# Substitutions in a minibinder against a DUF7344 domain-containing protein

The binder covered a surface formed by the two ends of its target, a DUF7344 domain-containing protein. Helices near both termini presented leucine, valine and phenylalanine side chains, along with acidic residues and serines. The starting design was a helical minibinder of 89 residues, which met this surface mainly through helices 1, 2 and 4.

Target sequence: METLTLEAEFEPEAVDRILSALAHEHNRSVLNYFRNSSESRASLDDLADHVATEETSSGLESSEQVAVHLHHAGLPKIADAGILDYDPRTKTARNRDHPLLASSELLAVA

Starting binder sequence: SEREKRLREMMAVHIDRVMEKLDLTPEKAVRAIVALLIILNPEILRKMKDKVVERVMKRFPGADREELAREFDRTFEKELEELERFRGR

The predicted pose of the binder on its target:
């Protein structure tokens, strides 16, 4: 019983939640935003603008379309994985300093 | 030990799950697997290098085994340093 928290992180369901959050390019872009930011908070609209700007080379989505997806699916998945907090009432995401944010390689897999 | 053997078995399941859940090239698969598993247990991951390379080669039979082994070592060193800096800040 020497590393209870570590053993919980090994559980298949916890890893599956992390991988589900990482599977979508919008979510990887959000996590990179926090990795590179000195601020612990960001609004939904700021995150959507960031994601849409990174996708401008593809030209496929407006920031409004991105915001709808982040609000209803993307940020809830990141929060379920325990990587960020998301309050849908205030539309505010908060950085939790999850060790996954230390990793440039995991967030670059797109 | 029996506990270490159990942890290695659990971590090996995650190797395959990464490749199932993420759309990766073989080199990116090595990088993603190392980056995820190093958070969980870097000492056990170090012992699992051959298993990681083997599982990626099984999924991508055309990949170069020696290049994947070098990618493992390079990524392990990089990600361990990033994790240590993050935790020591």
């Amino acid at each position: 019983m020497e590393t209870l928290t570590l053993e919980a992180e090994f559980e298949p369901e916890a890893v599956d939640r992390i991988l589900s959050a990482l599977a979508h390019e919008h979510n990887r872009s959000v996590l990179n935003y926090f990795r590179n930011s000195s601020e612990s908070r960001a609004s939904l609209d700021d995150l959507a603008d960031h994601v849409a700007t990174e996708e401008t080379s593809s030209g496929l989505e407006s920031s409004e379309q991105v915001a709808v997806h982040l609000h209803h699916a993307g940020l809830p998945k990141i929060a379920d994985a325990g990587i960020l907090d998301y309050d849908p009432r205030t539309k505010t995401a908060r950085n939790r300093d999850h060790p996954l944010l230390a990793s440039s390689e995991l967030l670059a897999v797109a | 030990s029996e506990r270490e053997k159990r942890l290695r078995e659990m971590m090996a399941v995650h190797i395959d799950r990464v490749m199932e859940k993420l759309d990766l090239t073989p080199e990116k698969a090595v990088r993603a697997i190392v980056a995820l598993l190093i958070i969980l247990n870097p000492e056990i991951l170090r012992k699992m290098k051959d298993k990681v390379v083997e599982r990626v080669m099984k999924r991508f039979p055309g990949a170069d085994r020696e290049e994947l082994a070098r990618e493992f070592d390079r990524t392990f060193e990089k990600e361990l340093e990033e994790l240590e800096r993050f935790r020591g800040r």

All structures and outcomes here were predicted by a structural model and, however plausible, have not been checked by experiment. Each trial was made from and compared with the reference, the best design up to that point.

## Trial 1: A35W

Binder A35, in helix 2, rested against target L106. Replacing it with tryptophan was predicted to diminish binding greatly, and the starting design remained the reference. The tryptophan reached target L22, L100, S104 and L106 and hydrogen-bonded to S103 and S104, but binder L24, E79 and E82 lost contacts. The large ring probably made room for itself at the expense of the surrounding fit.

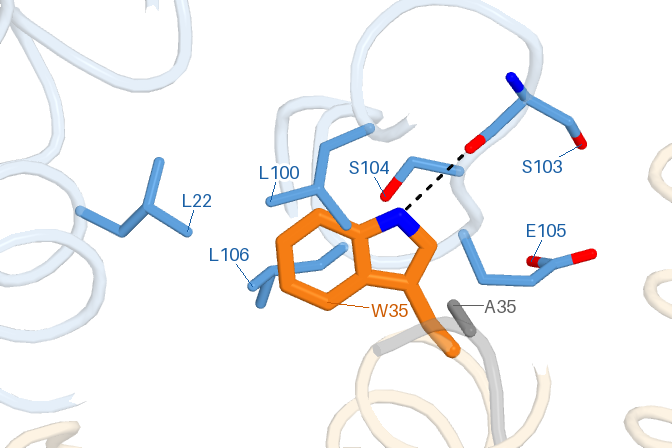
A35W near target L22, L100, S103, S104 and L106, with the old side chain in gray, the new one in orange and target residues in blue. The close-ups each come from a single predicted structure, whose polar contacts are dashed; some don't hold up in repeat predictions, and the text doesn't count them.

## Trial 2: L24W

In the loop after helix 1, binder L24 lay against target V109. With tryptophan there, the design ranked worse and was dropped. W24 still touched only V109, and although binder R17 gained packing with target D16, binder E79 lost its hydrogen bond to the backbone of target E105. The added bulk apparently found no further surface to cover.

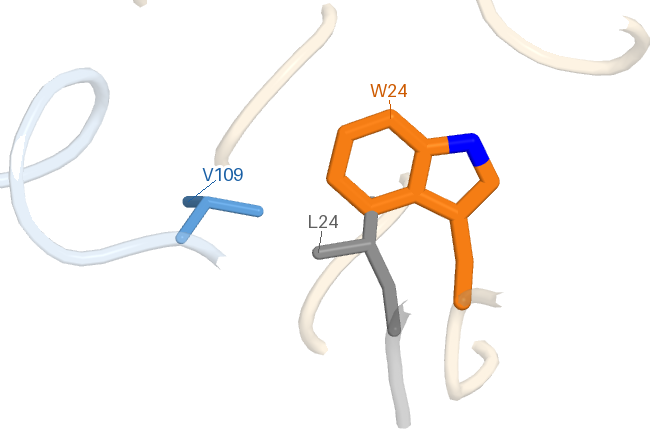
L24W beside target V109.

## Trial 3: R87K

Binder R87, in helix 4, had no lasting contact with the target. Lysine was predicted to be tolerated, with no clear gain, so the reference stood. K87 made no lasting contact either, and exchanging one positive side chain for another outside the interface presumably mattered little.

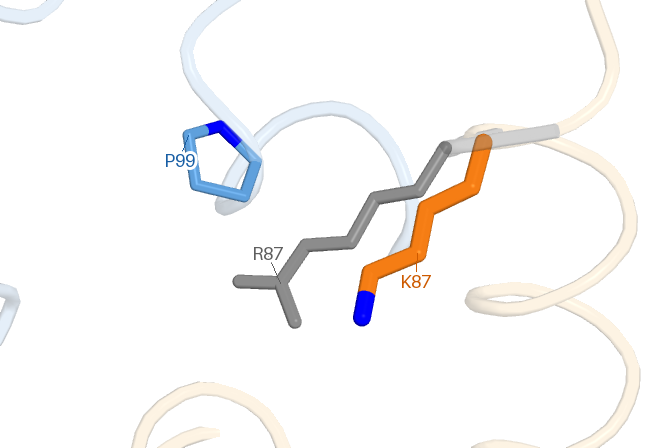
R87K with target P99.

## Trial 4: M10N+R17W+K28M+L40Y

Binder M10 and L40 both touched target F10, while binder R17 formed a salt bridge with target D16 and binder K28 hydrogen-bonded to the backbone of target A110. The combination ranked far worse and was discarded. The variant could not be placed reliably on the target, leaving its contacts unknown. Removing charged partners while altering the packing around F10 may have been too much, but no single substitution could be blamed.

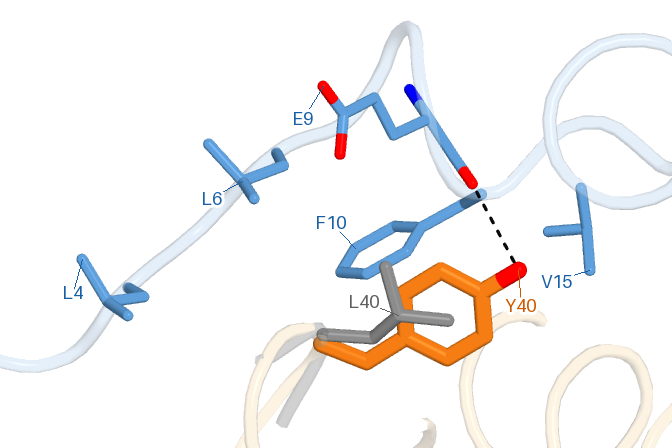
L40Y among target L4, L6, E9, F10 and V15.

## Trial 5: A35L

Leucine replaced binder A35, whose methyl group met target L106. This was predicted to be highly damaging, and alanine stayed. No dependable binding arrangement emerged. As with tryptophan, the likely difficulty was size, since a hydrophobic side chain helps only where there is room for it.

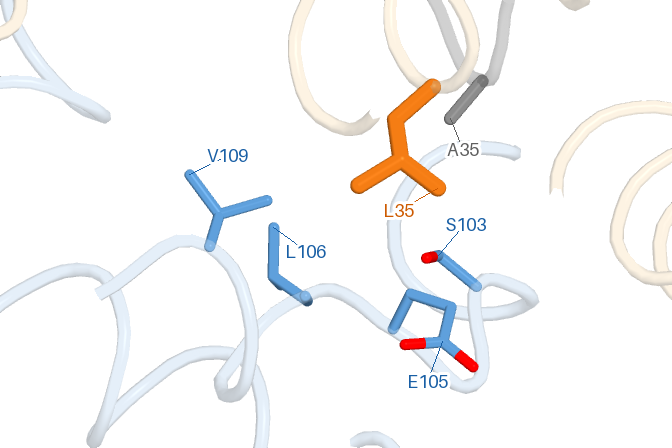
A35L near target S103, E105, L106 and V109.

## Trial 6: L22K

Binder L22, in the loop after helix 1, sat against target L22 and A23. The lysine variant ranked far worse and was not kept. Its position on the target was uncertain, so no new contacts could be assigned. A plausible cause was the cost of pressing a charged group against a nonpolar patch.

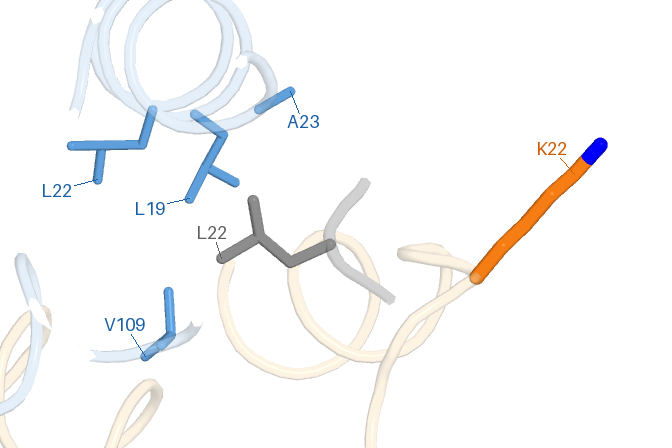
L22K, overlaid on the reference pose, with target L19, L22, A23 and V109.

## Trial 7: K21G+N41F+T75N+E82I

Binder K21 leaned on target L19, binder T75 grazed target E105, and binder E82 hydrogen-bonded to target S104; the binder's loop residue N41 had no steady partner. Together the substitutions were predicted to diminish binding, and none was retained. The binder adopted a different pose, with its F41 against target E7 and V15 and its G21, N75 and I82 making no stable contact. The new aromatic packing seemingly did not repay what was lost.

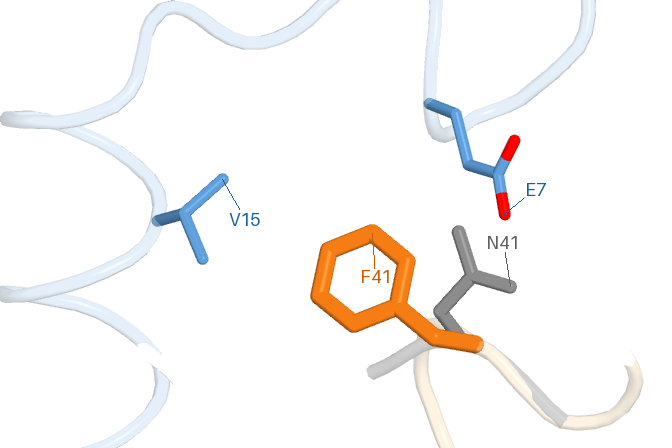
N41F near target E7 and V15, with the reference binder overlaid on the variant's pose.

## Trial 8: A35Q

Binder A35, next to target L106, became glutamine. The design ranked far worse, leaving the reference unchanged. Q35 hydrogen-bonded to the backbone of target E105 in place of the L106 packing. Nearby contacts were reshuffled, and binder K78 lost its hydrogen bond to target S104. With aromatic, aliphatic and polar replacements all faring badly, limited space was the simplest explanation.

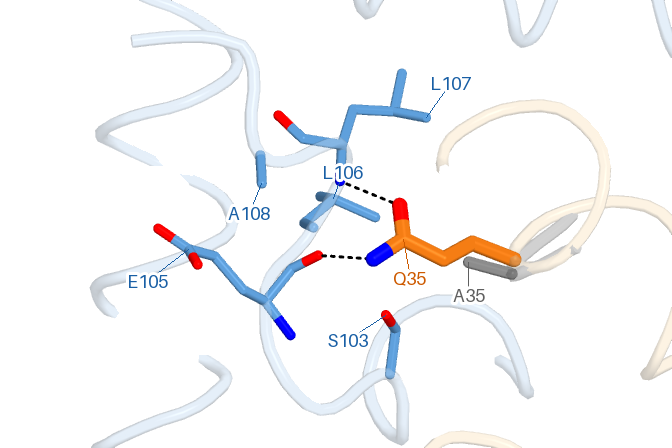
A35Q alongside target S103, E105, L106, L107 and A108.

## Trial 9: R3G+R74G+E79K+E82D

Binder R3 formed a salt bridge with target E7, whereas binder R74 had no regular partner. In helix 4, E79 hydrogen-bonded to target S103 and the E105 backbone, despite lying near the negative charge of E105, and binder E82 bonded to target S104. The set was predicted to be severely damaging and was rejected. The model found no reliable placement. Disturbing the helix 4 hydrogen bonds and the E7 salt bridge may have outweighed any relief of charge repulsion.

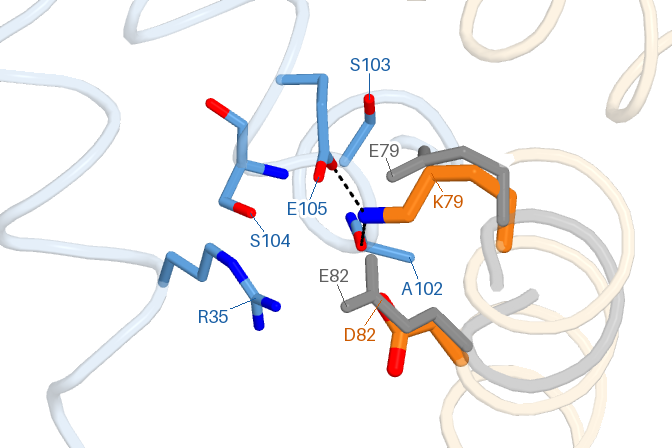
E79K+E82D with target R35, A102, S103, S104 and E105.

## Trial 10: M10L+L40G+N41S+K51E

Binder M10 and L40 lay against target F10, while binder N41 and K51 made no persistent contact. This variant ranked worse and was set aside. Binder L10 touched target E7 instead, and G40 only brushed target L6 and F10. Binder H14 gained packing with F10, but binder R3 lost its salt bridge to E7. The lost packing and charge pairing may have contributed, though their effects could not be separated.

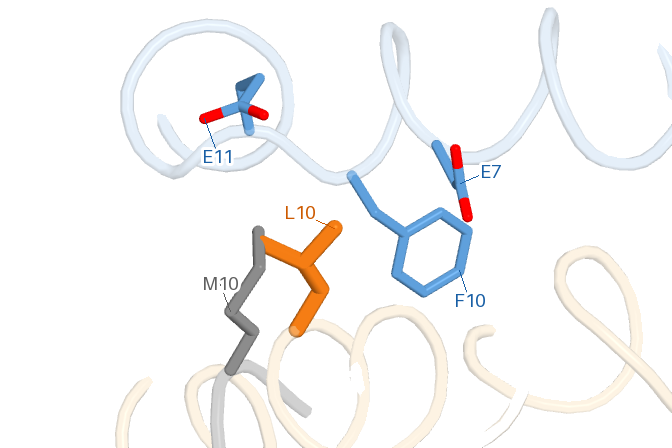
M10L near target E7, F10 and E11.

## Trial 11: V18F

In helix 1, binder V18 contacted target L19. Phenylalanine was predicted to diminish binding, so valine was kept. F18 retained L19 and also reached target L106, and binder L7, M10 and R17 picked up contacts. These gains did not explain the poorer outcome.

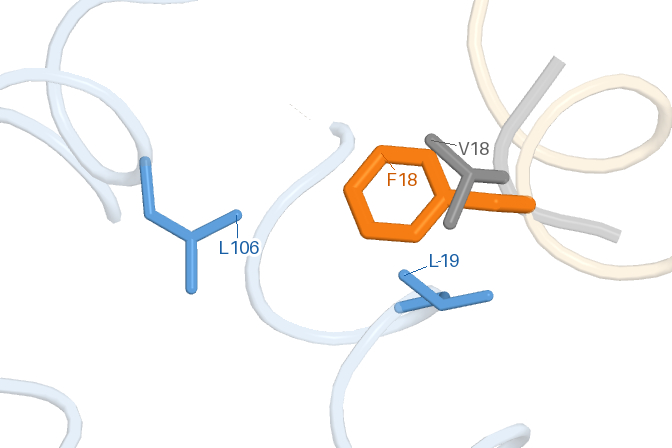
V18F with target L19 and L106.

## Trial 12: A35F+N41Y+T75D+E82H

Binder A35 touched target L106, binder T75 skimmed target E105, and binder E82 bonded to target S104; binder N41 had no fixed partner. The combination ranked far worse and went no further. The pose shifted, bringing binder F35 against target L22 and R35, and binder H82 into a hydrogen bond with that arginine. New salt bridges formed, but binder L24 lost target V109 and binder R31 lost target E105. Crowding at binder position 35 would fit the earlier trials, although it was not isolated here.

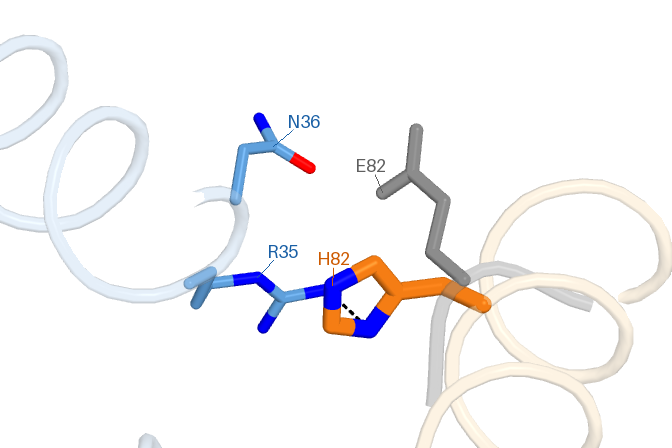
E82H near target R35 and N36, with the reference binder overlaid on the variant's pose.

## Trial 13: M11F

Binder M11, in helix 1, had no consistent contact with the target. Phenylalanine was predicted to boost binding, and this design became the reference. F11 had no consistent target contact either, though binder R6 gained a salt bridge with target E7. The benefit may have been indirect, perhaps through the way helix 1 was seated.

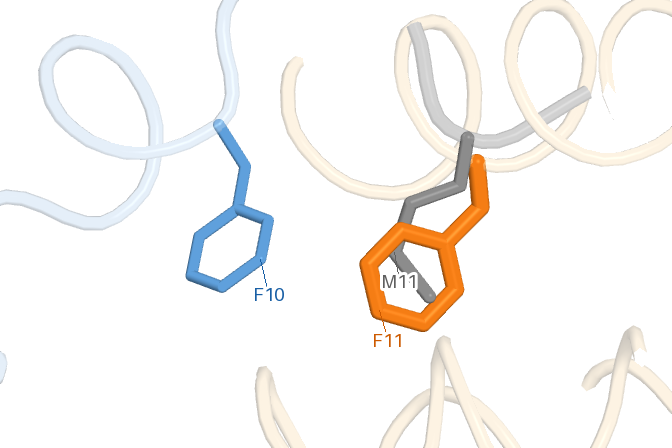
M11F with target F10.

## Trial 14: H14A+R31G+L40G+L45A

Binder H14 hydrogen-bonded to the backbone of target F10 and touched target P12 and V15. In helix 2, R31 formed a salt bridge with target E105 and L40 met target F10; L45, in helix 3, had no steady target contact. The set was predicted to be advantageous and joined M11F in the new reference.

Binder A14 nestled against target F10 and V15, while binder G31 and G40 kept only glancing contacts. Binder F11 now reached target F10, and binder M10 reached target E11. Smaller side chains may have let helix 1 settle closer, but none could be credited alone, and L40G had also been part of the poorer design in trial 10.

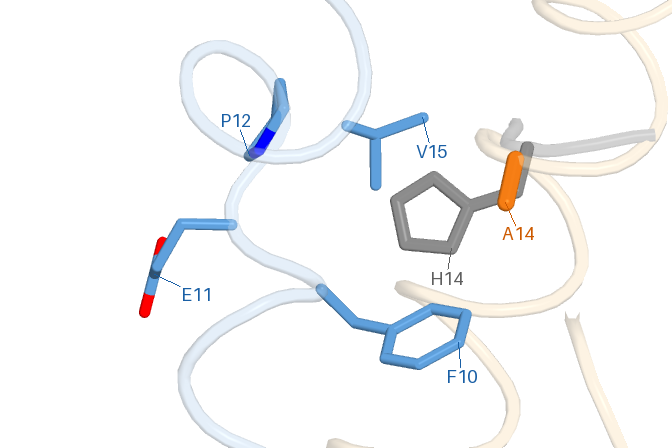
H14A among target F10, E11, P12 and V15.

## Trial 15: M10N

Binder M10 now lay against target F10 and E11. With asparagine the design ranked about the same, and methionine stayed. N10 still touched F10 and added a hydrogen bond to its backbone, while binder V13 gained contact with target P12. These additions may have offset the loss of methionine's nonpolar surface.

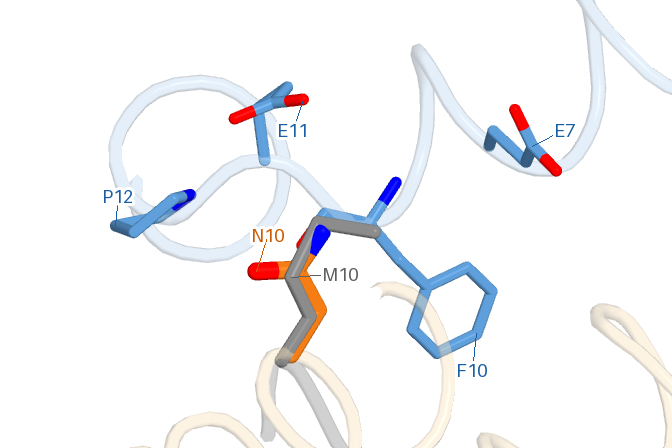
M10N beside target E7, F10, E11 and P12.

## Trial 16: L36A

Binder L36, in helix 2, spanned target F10 and L106, touching both ends of the target chain. Shortening it to alanine was predicted to diminish binding sharply, so leucine was retained. A36 scarcely reached either residue, and binder A14 and L22 lost their packing with target V15 and A23, respectively. The substitution probably left a cavity in the hydrophobic center of the interface.

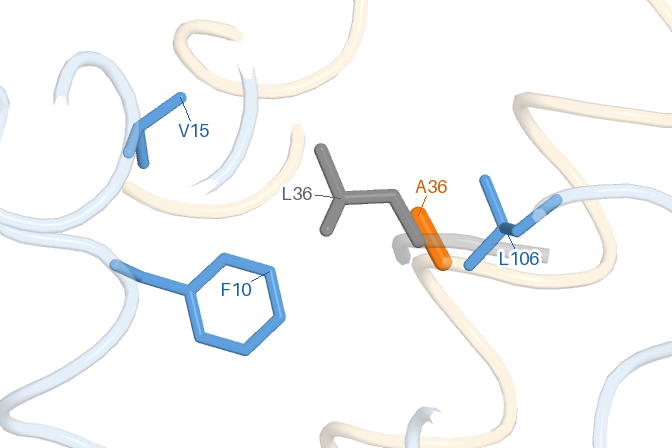
L36A with target F10, V15 and L106.

## Trial 17: E9K+G31R+L36F+G40P

Binder L36 bridged target F10 and L106, binder G31 and G40 lightly touched target E105 and F10, respectively, and binder E9 had no steady partner. The variant ranked far worse, and the reference stood. Binder R31 regained its salt bridge to E105, P40 met target F10, and F36 spread across target F10, V15, I18, L19 and L106. However, binder A14 lost both F10 and V15. The larger ring may have displaced helix 1, or proline may have strained helix 2.

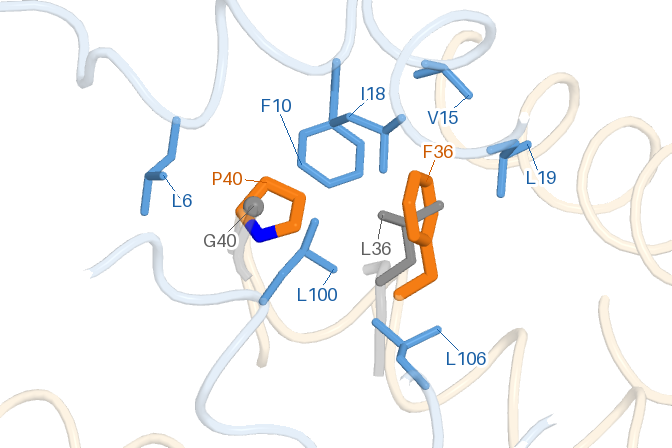
L36F+G40P among target L6, F10, V15, I18, L19, L100 and L106.

## M11F+H14A+R31G+L40G+L45A

The best design overall came from trial 14. It ranked far better than the starting design, and its interface was predicted with confidence.

Final binder sequence: SEREKRLREMFAVAIDRVMEKLDLTPEKAVGAIVALLIIGNPEIARKMKDKVVERVMKRFPGADREELAREFDRTFEKELEELERFRGR

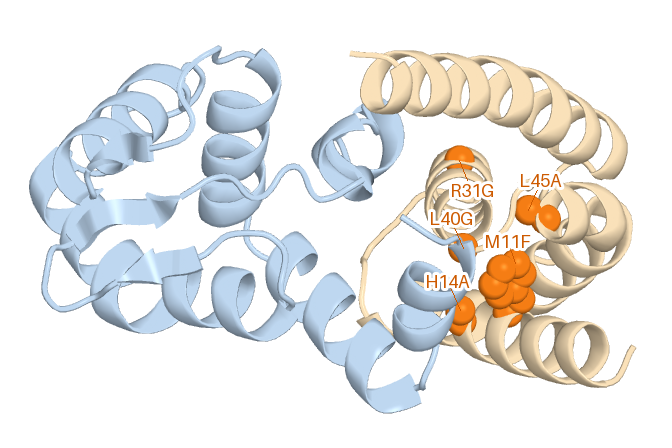
The final complex, with the target in pale blue, the binder in pale orange and side chains that differ from the start as orange spheres.

## What the predictions favored

The predictions favored a closely fitted hydrophobic center over target F10 and L106. The clearest preferences were in binder helix 2: a small alanine at position 35, and leucine rather than alanine at 36. Binder I39 extended this patch to target L6, P99 and L100. In helix 1, phenylalanine was preferred to methionine at 11 and valine to phenylalanine at 18, while alanine at 14 was supported only as part of a group. The binder's loop leucines 22 and 24 covered target A23 and V109.

Polar contacts surrounded this center. Binder R3, R17 and R89 paired with target E7, D16 and D97, respectively, and binder R74 and K78 with target E105. Binder E79 and E82 hydrogen-bonded to the target's S103–E105 segment, with E82 also pairing with target R35, and binder F86 covered the stretch around target P99. None of these positions was changed alone, so their individual importance remained uncertain.

The changes to avoid, by these predictions, were enlarging binder position 35, trimming 36, putting lysine at 22, and placing large aromatic rings at 18 or 24. Every combination that replaced binder E79 or E82 also ranked lower, whereas asparagine at 10 and lysine at 87 were tolerated. Several bulkier side chains touched more of the target yet ranked worse, suggesting that this surface rewarded fit more than added contact.